# Mutating a nanobody against MCM-like protein MJ0961

The target is the MCM-like protein MJ0961 from Methanocaldococcus jannaschii.

Target sequence: RNEELIETLNELGRKKNIIDILSNYLISQIKGYELVKKAIFLQQIKGAFKFLPDGTPLRRDSHILLITDPGIGKSTMLRRIARLFPQNAYASVTTATGGGLTAIVTREATEIGDGWVVKPGVFVRANEGTACIDELTVDKNVMKYILEAMESQTIHVNKGGINVKLPARCAVLAACNPKRGRFDRNLTVIEQIDIPAPLLSRFDLIFPLMDKPNRKSDEEIAEHILNTHIETATKDYKILGAIDIDGITVDEKLLKYYIIYARSCAYIEENQDLYLGEFDETKLIMPYLTDKAKKMIKKYYLEMRKLGEGDNPIPITARQLEAIIRIAEMHAKARLSDKVEDVDAEVAISIIDDCLKQVAYD

Starting nanobody, numbered sequentially: EVQLVESGGGVVQPGGSLRLSCAASGFTFSDYTLYWYRQAAGIERELIASIDTGGDTNYVDSVKGRFTISRDNSENTMYLQMNSLRAEDTGLYYCATDYYDWYTGREYDYWGQGTLVTVSS

Predicted structure:
């Protein structure tokens, strides 16, 4: 029933650590990397629907880049997110062409002759969802198509009497290895990224994931993997993949409902009539930025502007300020709040600061 | 210079098999959709099979189940395996390619010269 589901979702949102729990549940096959899992979970929630005075929508998606040693599980994370919603999609650049990521135009035989057919690529299939792009750096010729798709969010086709604009408004979750296949600990992270600056600048969050030998962590990872295989072999995966949060059984289905509930801001009472009636996202009430949160974000941005002048490998610009705001909005929505508070700003700053420090200094 | 060179045509009895090849050069083969067309005497050229960059195939109804199109991107070669051949399959078989670059708006179309297949008893 809708009323029982809504009550359950609201109860979940009141749990203090719900975002940490759900992000770990979302990517349960991989041990560790809690900050990365949180960022990916927040990416699925999306930022607030907001519009400029002329009616132009502001970007609500954050783009995430994972740069990993082999064997960390980047492909597992990407494939997990790709199967989360029908509007999410997965592709590996190793096996894809520029057309396969965006659009292919071919002739095909039909009952009445042959005709031109447009086949949507990953960015088009992931419209309003997440495009999970694996092995981003293996084909430099493909990168120009990825950059253009991310910038324009529209694929235009004008061929053989077909004149269409295919929307490609998606979040991007991309992954690659360092230039030499594995991180060299004697080099900075930024020195090992084989991505042109224009494309690199499109990612709000860049996470280096290094395979650092640690006997205890390796044992925990191995035990986690073995336990996952045992559980899936003995019972229905849906049942085995459930967790209990204070008497609430959370499975894949409830996780999906929670993300949609948070994404749509349906937990805000004023939105419920709009959601049940004629839906118009321009009329949705979004969490608003409190004065405390605004001051905290502004202070961080100005401080980073001063520190980064002249030699910051990733410049601190107004784009970074917008990224912090989007992530704070995602966090507020993820805890079912009608306000973006200082706790949300603190988490958003923490994520951005960690990414910048790892890329620039580590 | 772009080249598409068909081979494998010949004379075969009804019920027999032939394998056509199309060797390509002068362009990035993996980016292109590949086609086989055939032309019987007095009839317009007919699209009979296609294979796109992802390997998805399409066939005209008259050849479904009998003909198989394939591509080998490492050898820049496309094939047409023709089984259970019929007299009406007689004709000149062309390989063709195209590519539409949505980024630049450019169109690229290339054709071979054809290889003759004759099915007669």
């Amino acid at each position: 029933r809708n009323e029982e589901l809504i009550e359950t979702l609201n109860e979940l949102g009141r749990k203090k650590n719900i975002i940490d729990i759900l992000s770990n549940y979302l990517i349960s096959q991989i041990k560790g990397y809690e900050l990365v899992k949180k960022a990916i979970f927040l990416q699925q929630i999306k930022g607030a629907f907001k519009f400029l005075p002329d009616g132009t929508p502001l970007r609500r998606d954050s783009h995430i880049l994972l740069i990993t040693d082999p064997g960390i599980g980047k492909s597992t994370m990407l494939r997990r997110i790709a199967r989360l919603f029908p509007q999410n999609a997965y592709a590996s650049v190793t096996t894809a062409t520029g057309g396969g990521l965006t659009a292919i135009v071919t002739r095909e035989a039909t009952e009445i002759g042959d005709g031109w057919v447009v086949k949507p690529g990953v960015f088009v299939r992931a419209n309003e969802g997440t495009a999970c792009i694996d092995e981003l750096t293996v084909d430099k010729n493909v990168m120009k198509y990825i950059l253009e798709a991310m910038e324009s969010q529209t694929i235009h086709v004008n061929k053989g009497g077909i004149n269409v604009k295919l929307p490609a408004r998606c979040a991007v979750l991309a992954a690659c290895n360092p230039k030499r296949g594995r991180f060299d600990r004697n080099l900075t992270v930024i020195e090992q990224i084989d991505i042109p600056a224009p494309l690199l600048s499109r990612f709000d969050l860049i996470f280096p994931l290094m395979d650092k030998p640690n006997r205890k962590s390796d044992e925990e990872i191995a035990e986690h993997i073995l336990n996952t295989h045992i559980e899936t072999a003995t019972k229905d995966y849906k049942i085995l993949g459930a967790i209990d949060i204070d008497g609430i059984t959370v499975d894949e289905k409830l996780l999906k409902y929670y993300i949609i509930y948070a994404r749509s801001c349906a937990y805000i009472e004023e939105n419920q009539d709009l959601y049940l009636g004629e839906f118009d996202e321009t009329k949705l009430i979004m969490p608003y930025l409190t004065d405390k949160a605004k001051k905290m974000i502004k202070k961080y941005y100005l401080e980073m502007r001063k520190l980064g002048e002249g030699d910051n490998p990733i410049p601190i610009t107004a784009r970074q300020l917008e990224a912090i705001i989007r992530i704070a909005e995602m966090h507020a929505k993820a805890r079912l709040s009608d306000k973006v508070e200082d706790v949300d700003a603190e988490v958003a700053i923490s994520i951005i600061d960690d990414c910048l420090k790892q890329v620039a200094y580590d | 210079e772009v080249q598409l060179v068909e081979s494998g045509g010949g004379v075969v009895q009804p019920g027999g098999s032939l394998r056509l090849s199309c060797a390509a050069s002068g362009f990035t083969f993996s980016d292109y959709t590949l086609y086989w067309y055939r032309q019987a005497a007095g009839i317009e050229r007919e699209l009979i099979a296609s294979i796109d960059t992802g390997g998805d195939t399409n066939y005209v109804d008259s050849v479904k189940g009998r003909f198989t199109i394939s591509r080998d991107n490492s050898e820049n070669t496309m094939y047409l395996q023709m089984n259970s051949l019929r007299a009406e399959d007689t004709g000149l078989y062309y390989c063709a390619t195209d590519y539409y670059d949505w980024y630049t708006g450019r169109e690229y179309d290339y054709w071979g010269q054809g290889t003759l297949v004759t099915v007669s008893s």

All structures and binding changes are a computational model's predictions, not measurements.

## Variant 1: T53->L + N58->E + W102->Y

In CDR2, T53 grazes target T97 and I104, while N58 lies against target E108 and hydrogen-bonds to the A109 backbone. CDR3's W102 hydrogen-bonds to target T102 and contacts Y145, E148 and I155.

The variant underperforms the starting parent severely in silico. No reliable pose emerges to explain why, although repulsion between the new glutamate and target E108 is possible.

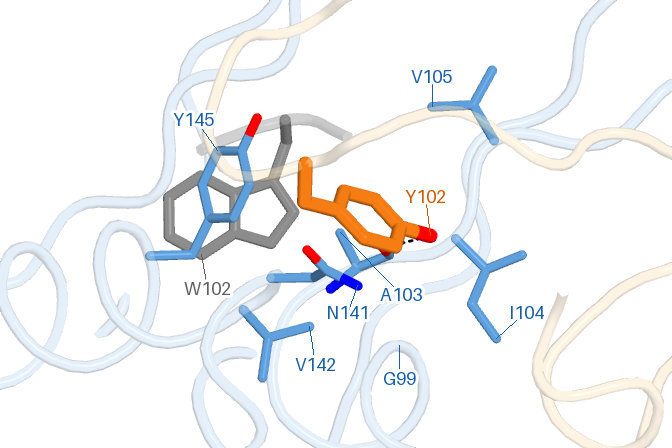
W102->Y near target A103, I104 and Y145, with the old side chain gray, the new one orange and target residues blue. Each close-up shows one of several predicted models, with close polar atoms joined by dashes; only those that persist from model to model count as bonds in the text.

## Variant 2: Y35->W + D52->E + D98->F + D101->I

CDR1's Y35 hydrogen-bonds to the target R107 backbone, and CDR2's D52 forms a salt bridge with target K119. In CDR3, D98 touches target W116, and D101 hydrogen-bonds to target Y145.

This combination underperforms in silico. The nanobody shifts, and although W35, F98 and I101 all find contacts, those three polar interactions disappear. E52 also sits near the like charge of target E108, probably adding to the cost.

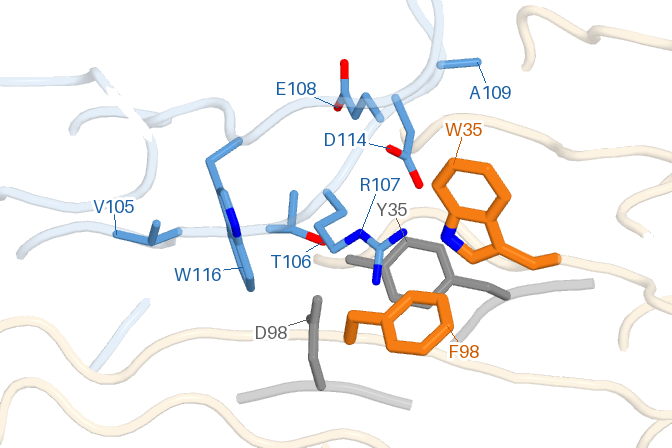
Y35->W + D98->F beside target T106, R107 and W116.

## Variant 3: G54->Y + W102->F + Y103->L + R106->S

Neither G54 in CDR2 nor R106 in CDR3 has a lasting partner. Binder W102 and Y103 both rest against target Y145 and E148.

The variant outperforms in silico and becomes the parent. Y54 contacts target G100 and I104 and hydrogen-bonds to the G100 backbone, while L103 adds target K144. F102 keeps only target I155. Filling the space beside glycine may outweigh that loss, but no mutation is tested alone.

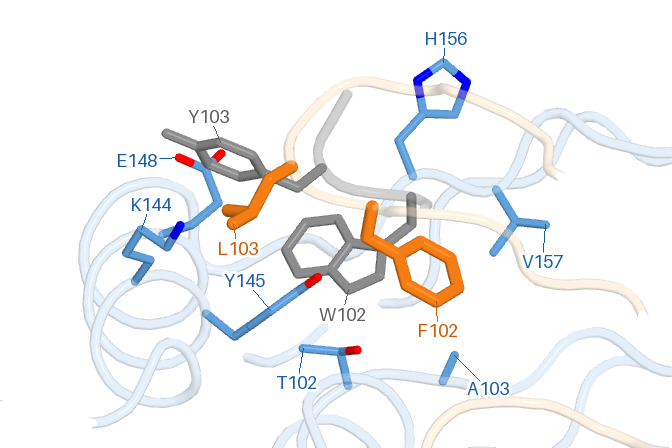
W102->F + Y103->L with target T102, K144, Y145 and E148.

## Variant 4: T53->Q + D61->K + S106->T

Binder T53 brushes target T97 and I104, framework D61 lies near the similarly charged target E111, and binder S106 has no stable contact.

Predicted binding is essentially unchanged, so the parent stays. Q53 hydrogen-bonds to target T97 and K61 removes the repulsion, but contacts lost from CDR3 to target Y145 and I155 may offset these gains.

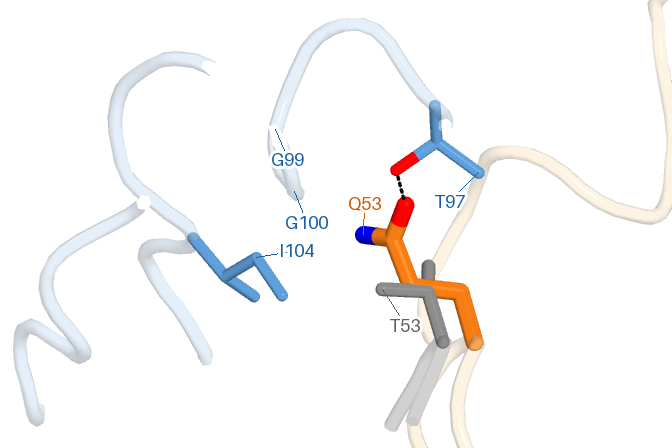
T53->Q near target T97 and I104.

## Variant 5: S30->R + D61->K + Y110->H

CDR1's S30 just reaches target T97, D61 neighbors target E111, and CDR3's Y110 has no steady partner.

In silico, the variant roughly matches the parent and is set aside. R30 lies against target T97, hydrogen-bonds to the A96 backbone and forms a salt bridge with D139, while K61 and H110 engage nothing. The contacts do not explain the absence of a gain.

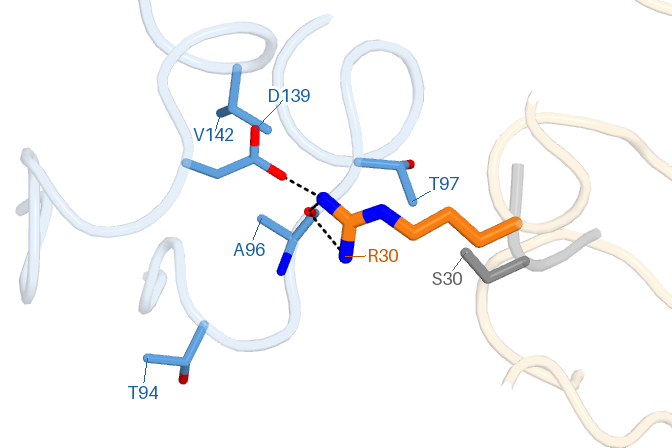
S30->R beside target A96, T97 and D139.

## Variant 6: D61->K + F102->W + Y110->S

The parent's F102 touches only target I155, D61 sits near target E111, and Y110 makes no lasting contact.

This variant probably underperforms in silico. W102 regains its hydrogen bond and broad packing, but binder Y99 loses its hydrogen bond to target Y145. K61 and S110 find no partners, and the cause remains unclear.

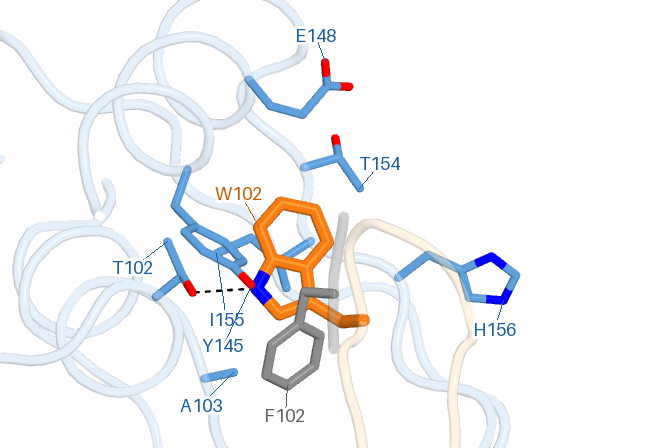
F102->W among target T102, Y145, E148 and I155.

## Variant 7: T33->Q + D61->A + F102->W

T33 in CDR1 rests on target T106. Binder D61 and F102 again adjoin target E111 and I155, respectively.

Outperforming in silico, this variant becomes the parent. The longer Q33 reaches target I104 and hydrogen-bonds to the V105 backbone, A61 removes a like-charge pairing, and W102 recovers its contacts. Binder Y35, S50 and D56 gain polar interactions with target T106, R107 and K119, respectively. Variant 6 also restores tryptophan and removes the aspartate, so Q33 is a plausible contributor, though the two also differ at positions 61 and 110.

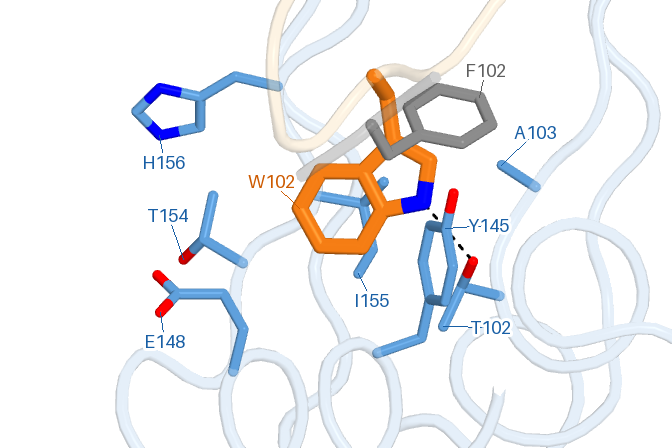
F102->W with target T102, Y145 and I155.

## Variant 8: Y35->S

Binder Y35 now hydrogen-bonds to target T106 and the R107 backbone, and lies against R107.

This single mutation underperforms by a wide margin in silico. S35 holds no contact, and the pose shifts. Serine keeps a hydroxyl but apparently lacks the reach and aromatic surface to anchor this target strand.

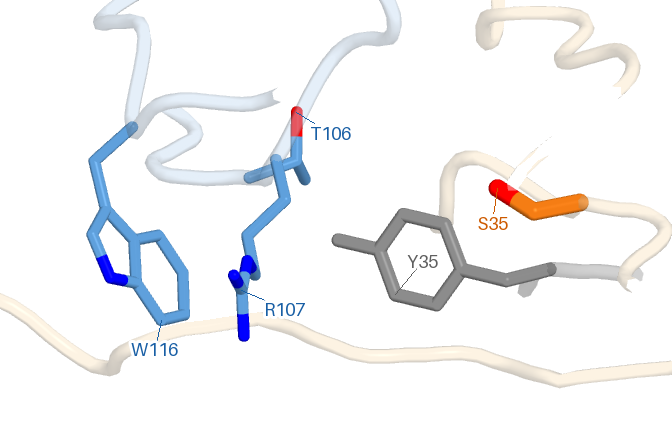
Y35->S near target T106, R107 and W116.

## Variant 9: Y110->H

Y110, at the end of CDR3, has no persistent target contact.

The computed outcome barely moves, and the parent is retained. Histidine is equally unengaged, suggesting that this side chain contributes little directly.

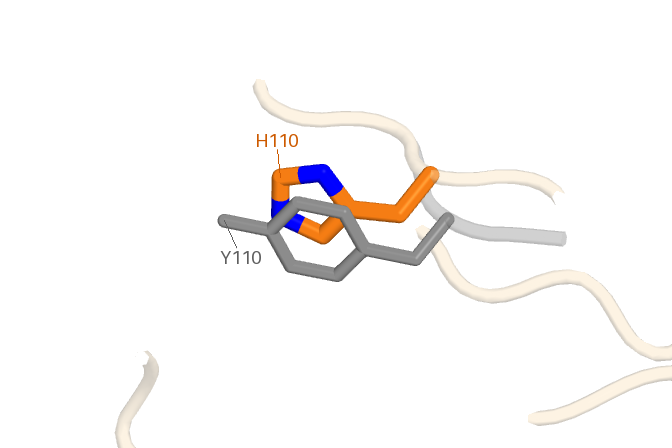
Y110->H, with no target residue close enough to draw.

## Variant 10: S30->R + Y99->H

Binder S30 skims target T97, while CDR3's Y99 hydrogen-bonds to target Y145.

The pair performs about level with the parent in silico and is not kept. R30 again pairs with target D139, but H99 gives up the hydrogen bond and only grazes target K159. Salt bridges also change elsewhere, so gains and losses may cancel.

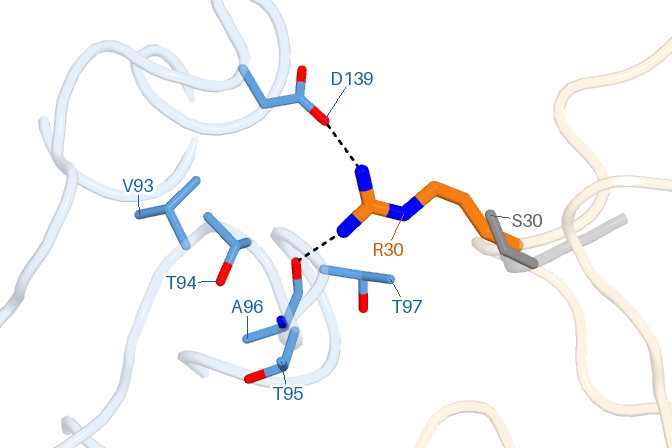
S30->R with target A96, T97 and D139.

## Variant 11: S30->R + K64->Q + D109->E

Binder S30 lightly touches target T97. Framework K64 and CDR3's D109 have no steady partners.

The variant outperforms in silico and replaces the parent. R30 engages target A96, T97 and D139, while Q64 and E109 remain unengaged. Arginine's length and charge suit this loop site, but the same contacts bring no net gain in variants 5 and 10. The accompanying mutations may therefore matter indirectly.

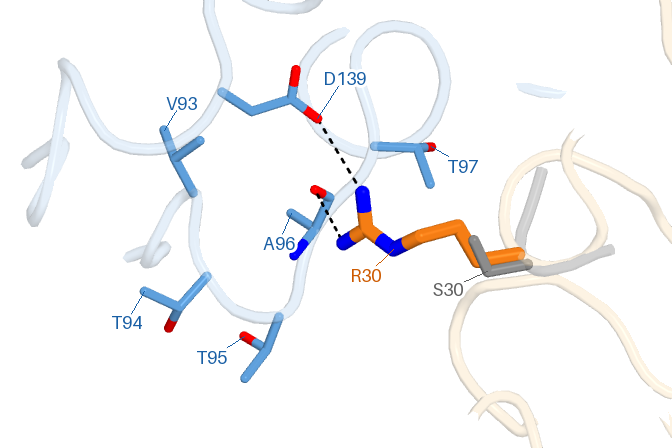
S30->R alongside target V93 through T97 and D139.

## Variant 12: Y35->E + L103->F

Binder Y35 holds target T106 and R107, and CDR3's L103 lies on the target helix at K144, Y145 and E148.

In silico the variant underperforms drastically, leaving no trustworthy pose. Given variant 8, losing Y35 is the likeliest cause, although a cost from phenylalanine cannot be excluded.

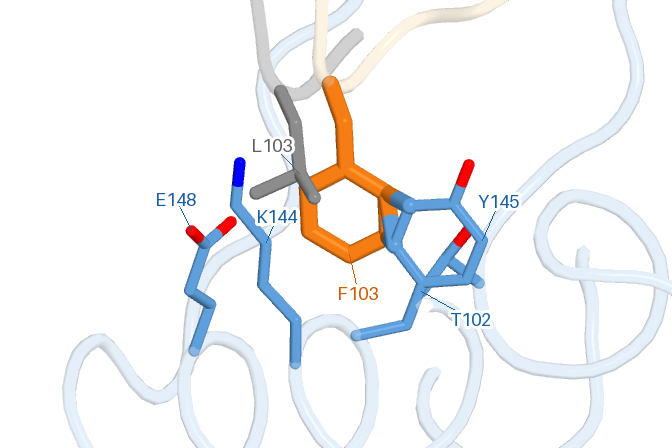
L103->F beside target K144, Y145 and E148.

## Variant 13: Y100->D

CDR3's Y100 spreads across target V105, V157, N158 and K159 and hydrogen-bonds to the N158 backbone.

The mutation underperforms in silico. D100 instead hydrogen-bonds to target T97 and the G99 backbone, and binder D31 approaches the like charge of target D139. These new bonds seemingly cannot replace the ring's broad packing.

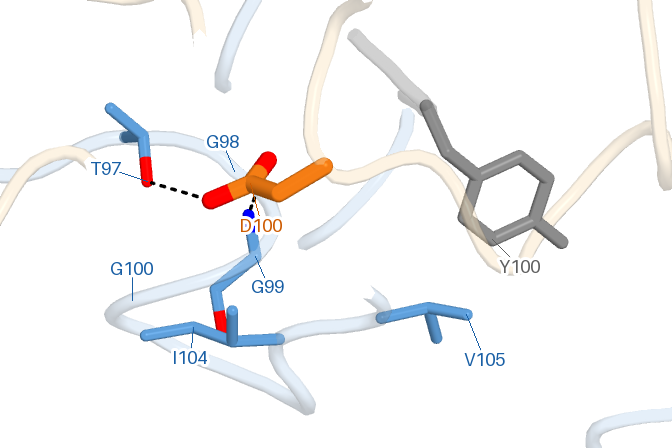
Y100->D near target T97, G99 and I104, with the old binder laid onto the new pose.

## Variant 14: Y32->H + Y110->H

Neither CDR1's Y32 nor CDR3's Y110 consistently touches the target.

The variant underperforms slightly in silico. The histidines also lack partners, so contacts offer no explanation. Since Y110->H alone is neutral in an earlier parent, Y32 may help support its loop.

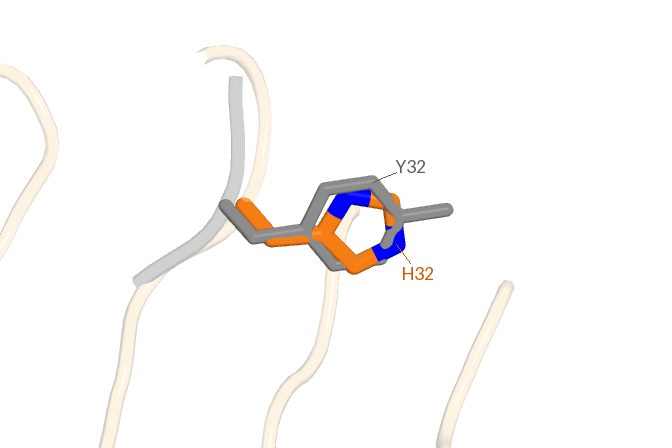
Y32->H, with no target residue within drawing range.

## What the target wants from a binder

Variant 11 is the best design and far outperforms the start in silico. It carries S30->R + T33->Q + G54->Y + D61->A + K64->Q + Y103->L + R106->S + D109->E, and its interface is predicted with confidence.

Final sequence: EVQLVESGGGVVQPGGSLRLSCAASGFTFRDYQLYWYRQAAGIERELIASIDTYGDTNYVASVQGRFTISRDNSENTMYLQMNSLRAEDTGLYYCATDYYDWLTGSEYEYWGQGTLVTVSS

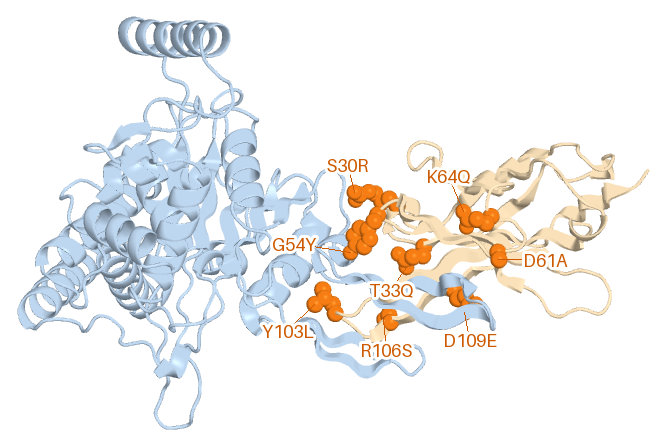
The final complex, with the target pale blue, the binder pale orange and side chains that differ from the start as orange spheres.

The predictions most clearly favor two binder tyrosines: Y35 against target T106 and R107, and Y100 across the target strands at V105 and V157 through K159.

With evidence only from combined mutations, they also favor glutamine at 33 and tyrosine at 54 to reach target backbone, tryptophan at 102 and leucine at 103 to cover the target's Y145 helix, and a small neutral residue at 61. The best design pairs binder D52 and D56 with target K119, and binder R30 with target D139, though arginine's benefit is uncertain.

The predictions disfavor serine at 35, aspartate at 100 and, less certainly, other replacements of Y35 or added glutamates near target E108.